Side-chain choices in a minibinder against a DUF4087 protein

The target is a DUF4087 domain-containing protein from the bacterial order Hyphomicrobiales, and the binder is a helical minibinder of 75 residues. The structures and binding effects described here may be plausible, but all are computed and none is measured.

Target sequence: MKYRIATAVMTATLVVATSASAAENRCGWIENPTPANWWLQDADNTWTIMTQGDDAGEVEGMELISDLSEHDYVKTNGNYGYACACMSVETDGKDRITKILSFRQLKLARCRADKALKLPG

Starting binder sequence: SIEEKEKARLAEIKALLVKLHGLVQQAMNEGATEALEAKIVEVMAKTKVLLMKSSSAEGFELKKVYKVLEKMAFN

The site on the target combines the hydrophobic residues W38, M50, M62 and I65 with the acidic residues E58, E63, D67 and E70. Its loops also contribute P35, A36, Q52, S66 and Y80.

The starting binder meets this surface mainly through helix 2. There, M52 rests against target W38, M62 and I65, A45 against target E63, and V49 against target M62 and E63. Binder K48 hydrogen-bonds to the target backbone, loop residue S55 hydrogen-bonds to target Q52, and lysines 5, 53 and 67 form salt bridges. Every mutation below is in the binder. Each variant is made from, and compared with, the best design so far, called the baseline.

Variant 1. A45S+K67S comes out behind the starting design in the prediction. In the baseline, A45 touches target E63, while K67 on helix 3 forms salt bridges with target D67 and E70. The variant cannot be placed reliably on the target, so its contacts are unknown. A short, neutral serine could not keep those salt bridges, which is a likely cost, but the effects of the two mutations are not separated.

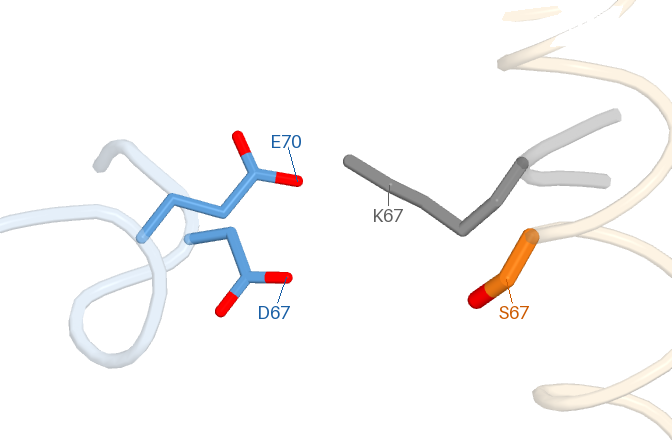
Binder K67S beside target D67 and E70, with the old side chain in gray, the new one in orange and target residues in blue. The close-ups each come from a single predicted structure, whose polar contacts are dashed; the text follows the consensus of the predictions, so the two can differ.

Variant 2. K53H finishes about level with the baseline. K53, on helix 2, lies against target M50 and pairs with target E58. Histidine keeps the methionine contact without the salt bridge, and the binder shifts so that its V41 meets target I5. The new packing may offset the lost charge pair. The starting design remains the baseline.

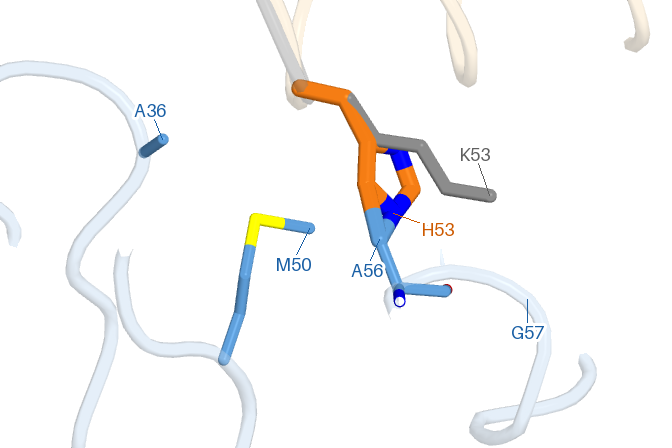
Binder K53H near target A36, M50, A56 and G57, with the old binder superimposed on the new pose.

Variant 3. With K5H+A45Y, the design falls behind in the prediction. K5 on helix 1 normally pairs with target D55, and a mostly neutral histidine would be a weaker partner. Tyrosine also needs far more room than the alanine beside target E63. Either change could be responsible, and the model offers no dependable arrangement of the complex to decide between them.

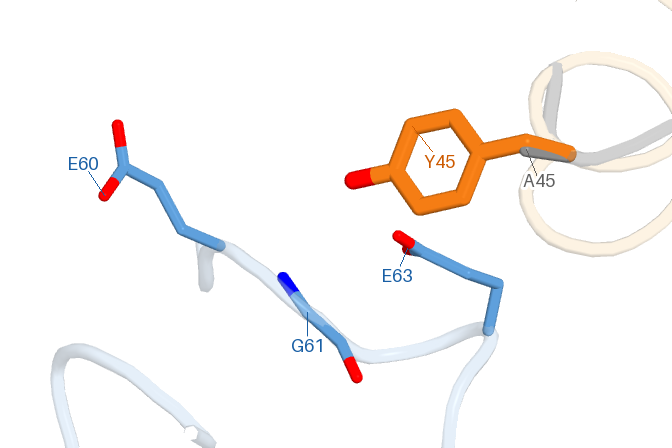
Binder A45Y near target E60, G61 and E63, with the variant superimposed on the earlier design's pose.

Variant 4. The prediction puts A45N+K63H ahead. Asparagine at position 45 of helix 2 rests against target E63, as alanine does. On helix 3, binder K63 only grazes target D67, and the histidine replacing it has no consistent partner. A small polar amide may suit the neighboring glutamate, but the contacts do not clearly explain the gain or assign it to either mutation. Both are carried into the new baseline.

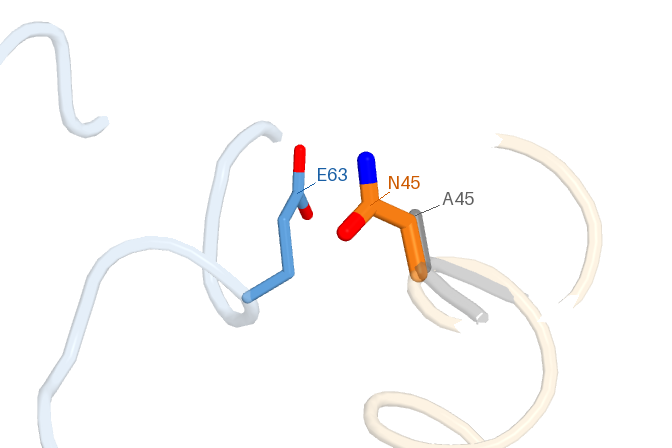
Binder A45N beside target E63.

Variant 5. K53T comes out behind the new baseline. Lysine offers a long hydrocarbon stem to target M50 and a charged tip to target E58. Threonine is short, neutral and branched near the backbone, so it probably serves neither role well and is less suited to a helix. This remains an inference, since the variant's position on the target is uncertain.

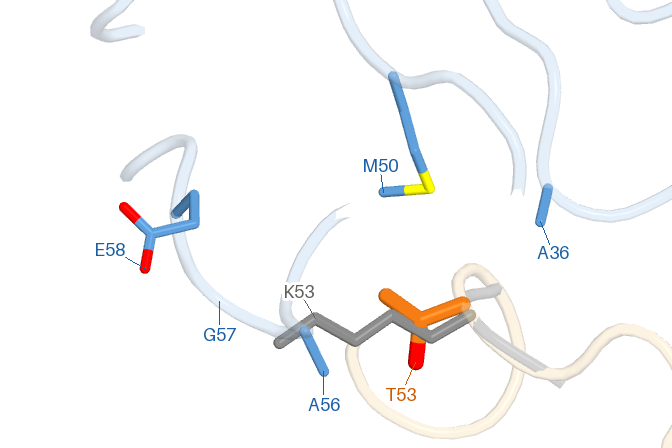
Binder K53T with target A36, M50, A56, G57 and E58.

Variant 6. K5F+K48W lands far behind in the prediction. In the baseline, K5 pairs with target D55, while K48 on helix 2 lies along target E63 and hydrogen-bonds to the backbone of target E63 and I65. No trustworthy complex emerges for the variant. Both mutations remove a positive charge facing an acidic target, and a rigid tryptophan is unlikely to reach backbone carbonyls as lysine does. How the loss divides between them is unknown.

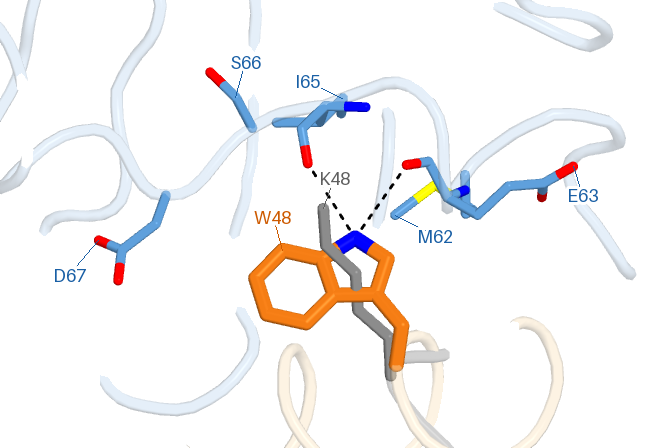
Binder K48W with target M62, E63, I65, S66 and D67.

Variant 7. K67M trails the baseline. Methionine still reaches from helix 3 to touch target E70, but the salt bridges to target D67 and E70 are gone. The binder's own E70 also now sits close to target D67, bringing two negative charges together. Because methionine roughly preserves lysine's length, the comparison suggests that this position needs the positive charge.

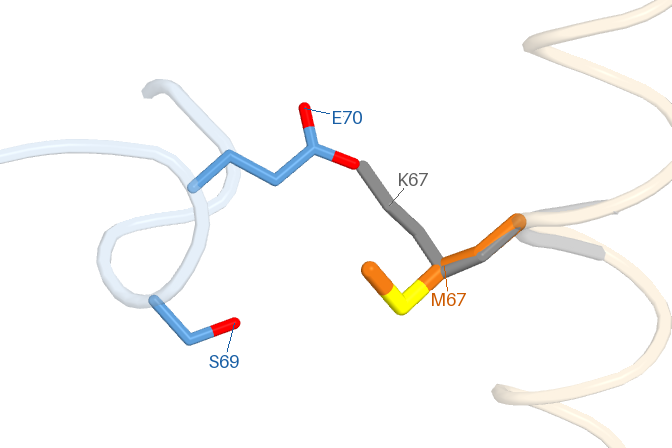
Binder K67M near target S69 and E70, with the old binder superimposed on the new pose.

Variant 8. For K53Q, the prediction is a place behind the baseline. Glutamine is longer than threonine and comfortable in a helix, yet it cannot replace lysine's salt bridge to target E58. The modelled complex is too uncertain to show whether contact with target M50 survives. Charge alone is probably not the explanation, because histidine holds level without that bridge while still touching M50.

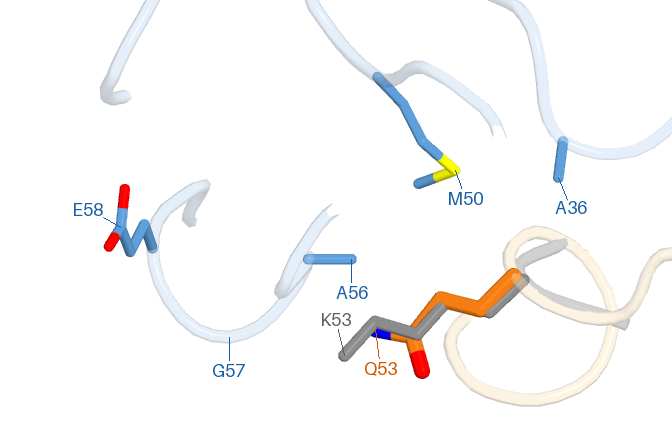
Binder K53Q with target A36, M50, A56, G57 and E58.

Variant 9. F60E comes out ahead in the prediction. Phenylalanine at this helix 3 position leans on target N79, whereas glutamate forms a hydrogen bond with the adjacent loop residue, target Y80. A carboxylate is a good acceptor for a tyrosine hydroxyl, and this part of the site may suit a directed polar contact better than a hydrophobic ring. The baseline now carries A45N+F60E+K63H.

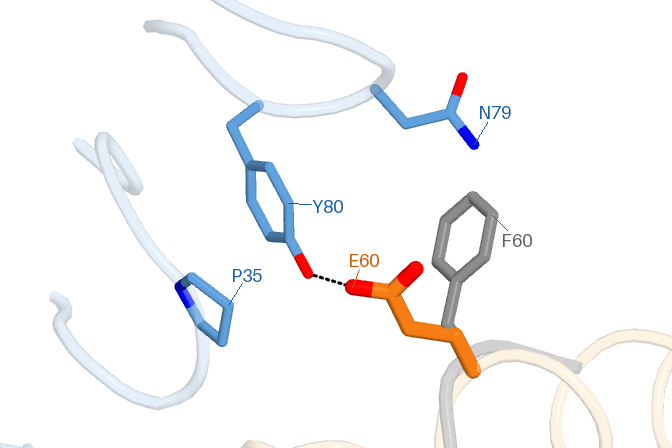
Binder F60E with target P35, N79 and Y80.

Variant 10. V49I leaves the design behind the baseline. Valine and isoleucine both sit against target E63 from helix 2, so the contacts do not explain the difference. One possibility is that the extra carbon fits poorly where the two proteins approach closely. Valine is retained.

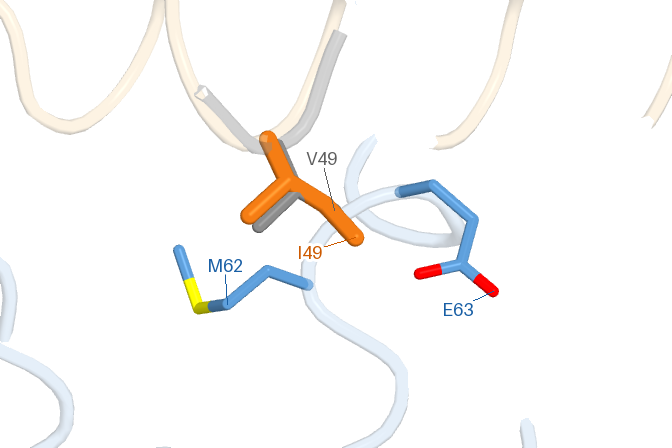
Binder V49I beside target M62 and E63.

Variant 11. H63K, which restores the starting residue, moves far ahead in the prediction. Histidine here on helix 3 has no lasting contact with the target, but lysine hydrogen-bonds to target Y80. Binder E60 also now lies against that tyrosine while keeping its own hydrogen bond. In the starting design, with F60, the same lysine only brushes target D67, so E60 and K63 appear to work together. The result also hints that A45N supplies the gain in variant 4, although that mutation is not tested alone. The baseline becomes A45N+F60E.

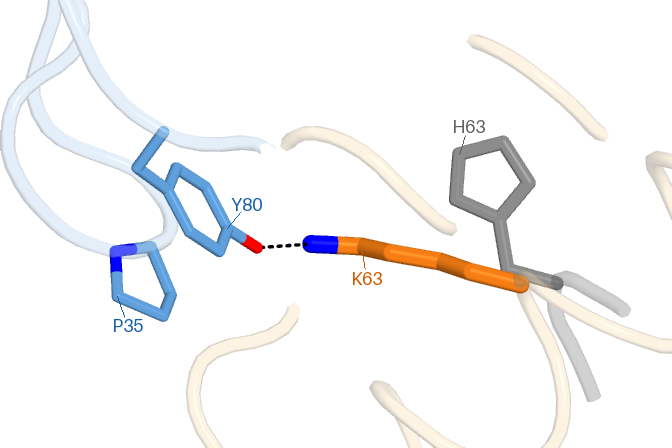
Binder H63K with target P35 and Y80.

Variant 12. K63G drops behind this baseline. With no side chain, glycine loses the hydrogen bond to target Y80, and binder E60 loses its packing against the same residue. This supports the idea that K63 helps organize the contacts around the tyrosine. Glycine's flexibility may also loosen helix 3.

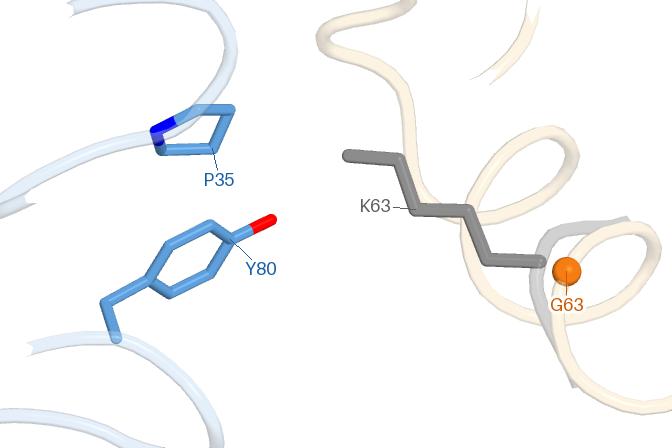
Binder K63G with target P35 and Y80.

Variant 13. The prediction places V49F+K53R far behind. On helix 2, phenylalanine exchanges valine's contact with target E63 for contacts with target E58 and M62. Arginine still touches target M50 but, despite its charge, makes no salt bridge to E58. The large ring may obstruct that pairing, or arginine may have an unsuitable shape for it. The double mutation cannot distinguish these explanations.

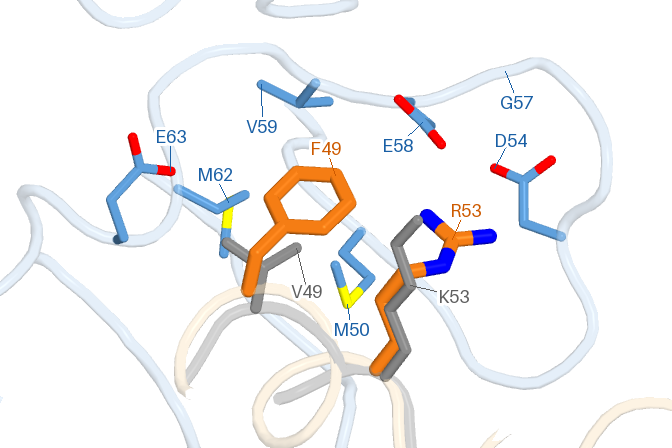
Binder V49F+K53R among target residues including M50, E58, M62 and E63.

Variant 14. R9P+S54D comes out far behind the baseline. Neither original residue makes much contact: R9 on helix 1 has no regular partner, and S54 in the loop after helix 2 only skims target P35 and A36. The variant has no well-defined placement, so any explanation rests on general chemistry. Proline may disrupt helix 1, and both mutations shift the binder's charge in the negative direction against an acidic target.

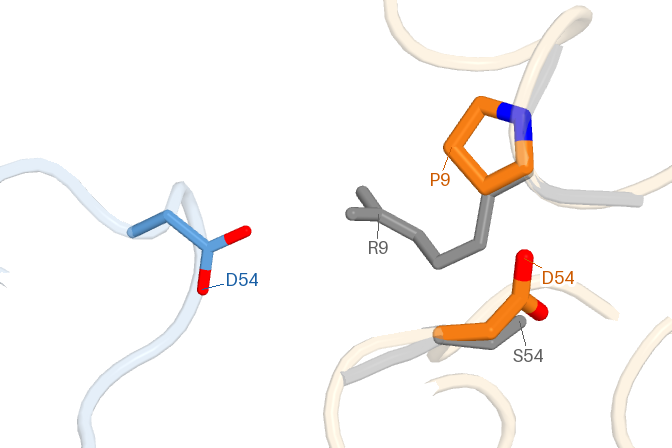
Binder R9P+S54D with target D54, the variant superimposed on the earlier design's pose.

Variant 15. With E60D, the design ends up behind in the prediction. Aspartate keeps the charge on helix 3 and the hydrogen bond to target Y80, but it no longer packs against the tyrosine. Glutamate's additional methylene group seems to provide the reach needed for both interactions.

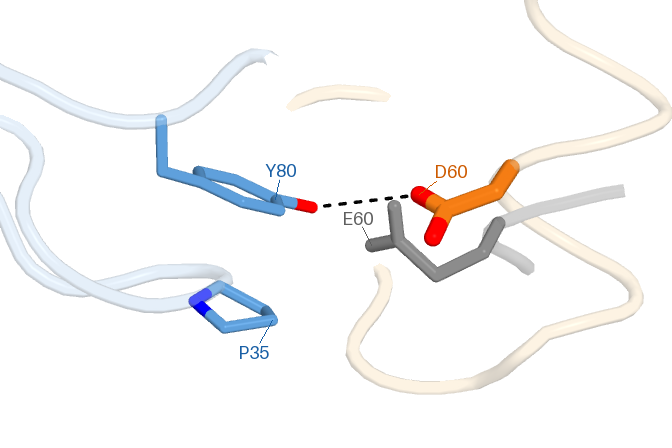
Binder E60D with target P35 and Y80.

Variant 16. K48Q+K67E falls far behind the baseline. Glutamine removes the charged group with which K48 bonds to the backbone of target E63 and I65. Glutamate reverses the charge with which K67 pairs with target D67 and E70, so repulsion is expected there. The model cannot settle how this variant sits on the target, and neither mutation's share of the loss is isolated.

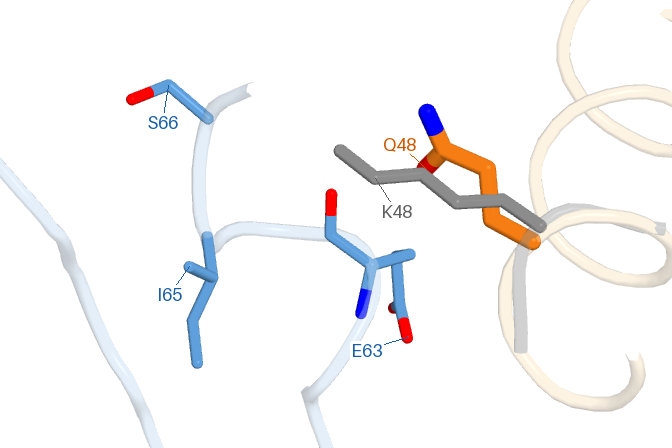
Binder K48Q near target E63, I65 and S66, with the variant superimposed on the earlier design's pose.

The best design overall is variant 11, which differs from the start by A45N+F60E. It comes out far ahead of the starting design in the prediction, and its interface is modelled with confidence.

Final binder sequence: SIEEKEKARLAEIKALLVKLHGLVQQAMNEGATEALEAKIVEVMNKTKVLLMKSSSAEGEELKKVYKVLEKMAFN

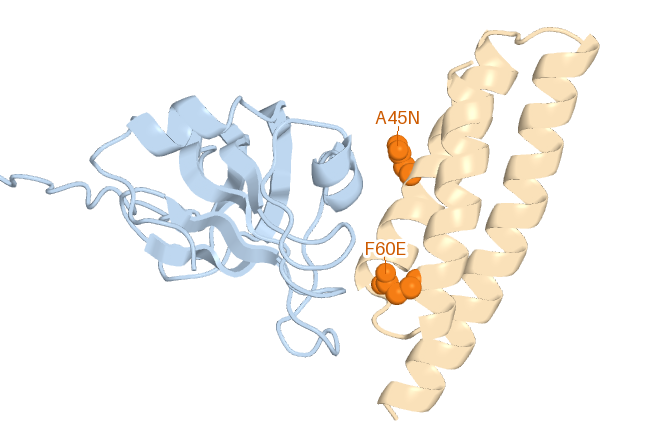
The final complex, with the target in pale blue, the binder in pale orange and the side chains that differ from the start as orange spheres.

For this target, the predictions favor a binder that combines a hydrophobic contact on helix 2 with well-placed lysines. Binder M52 covers target W38, M62 and I65, although no variant tests an alternative. Binder K48 bonds to the target backbone, and the variants replacing it fall far behind, always alongside a second mutation. Position 53 suits a side chain that reaches target M50: lysine also pairs with target E58, histidine does about as well, and threonine and glutamine do worse. Beside target E63, the favored binder residues are modest in size, with valine at 49 and probably asparagine at 45.

On helix 3, the predictions favor glutamate at 60 together with lysine at 63 to engage target Y80, and a positive charge at 67 to meet target D67 and E70. Binder E70 remains near target E70, a possible repulsion that is left untested. The changes to avoid, as far as the predictions show, are enlarging position 49, shortening the side chains at 60 or 63, and removing the positive charge at 67. Less directly, they also caution against a proline in helix 1 or an added acid at binder position 54.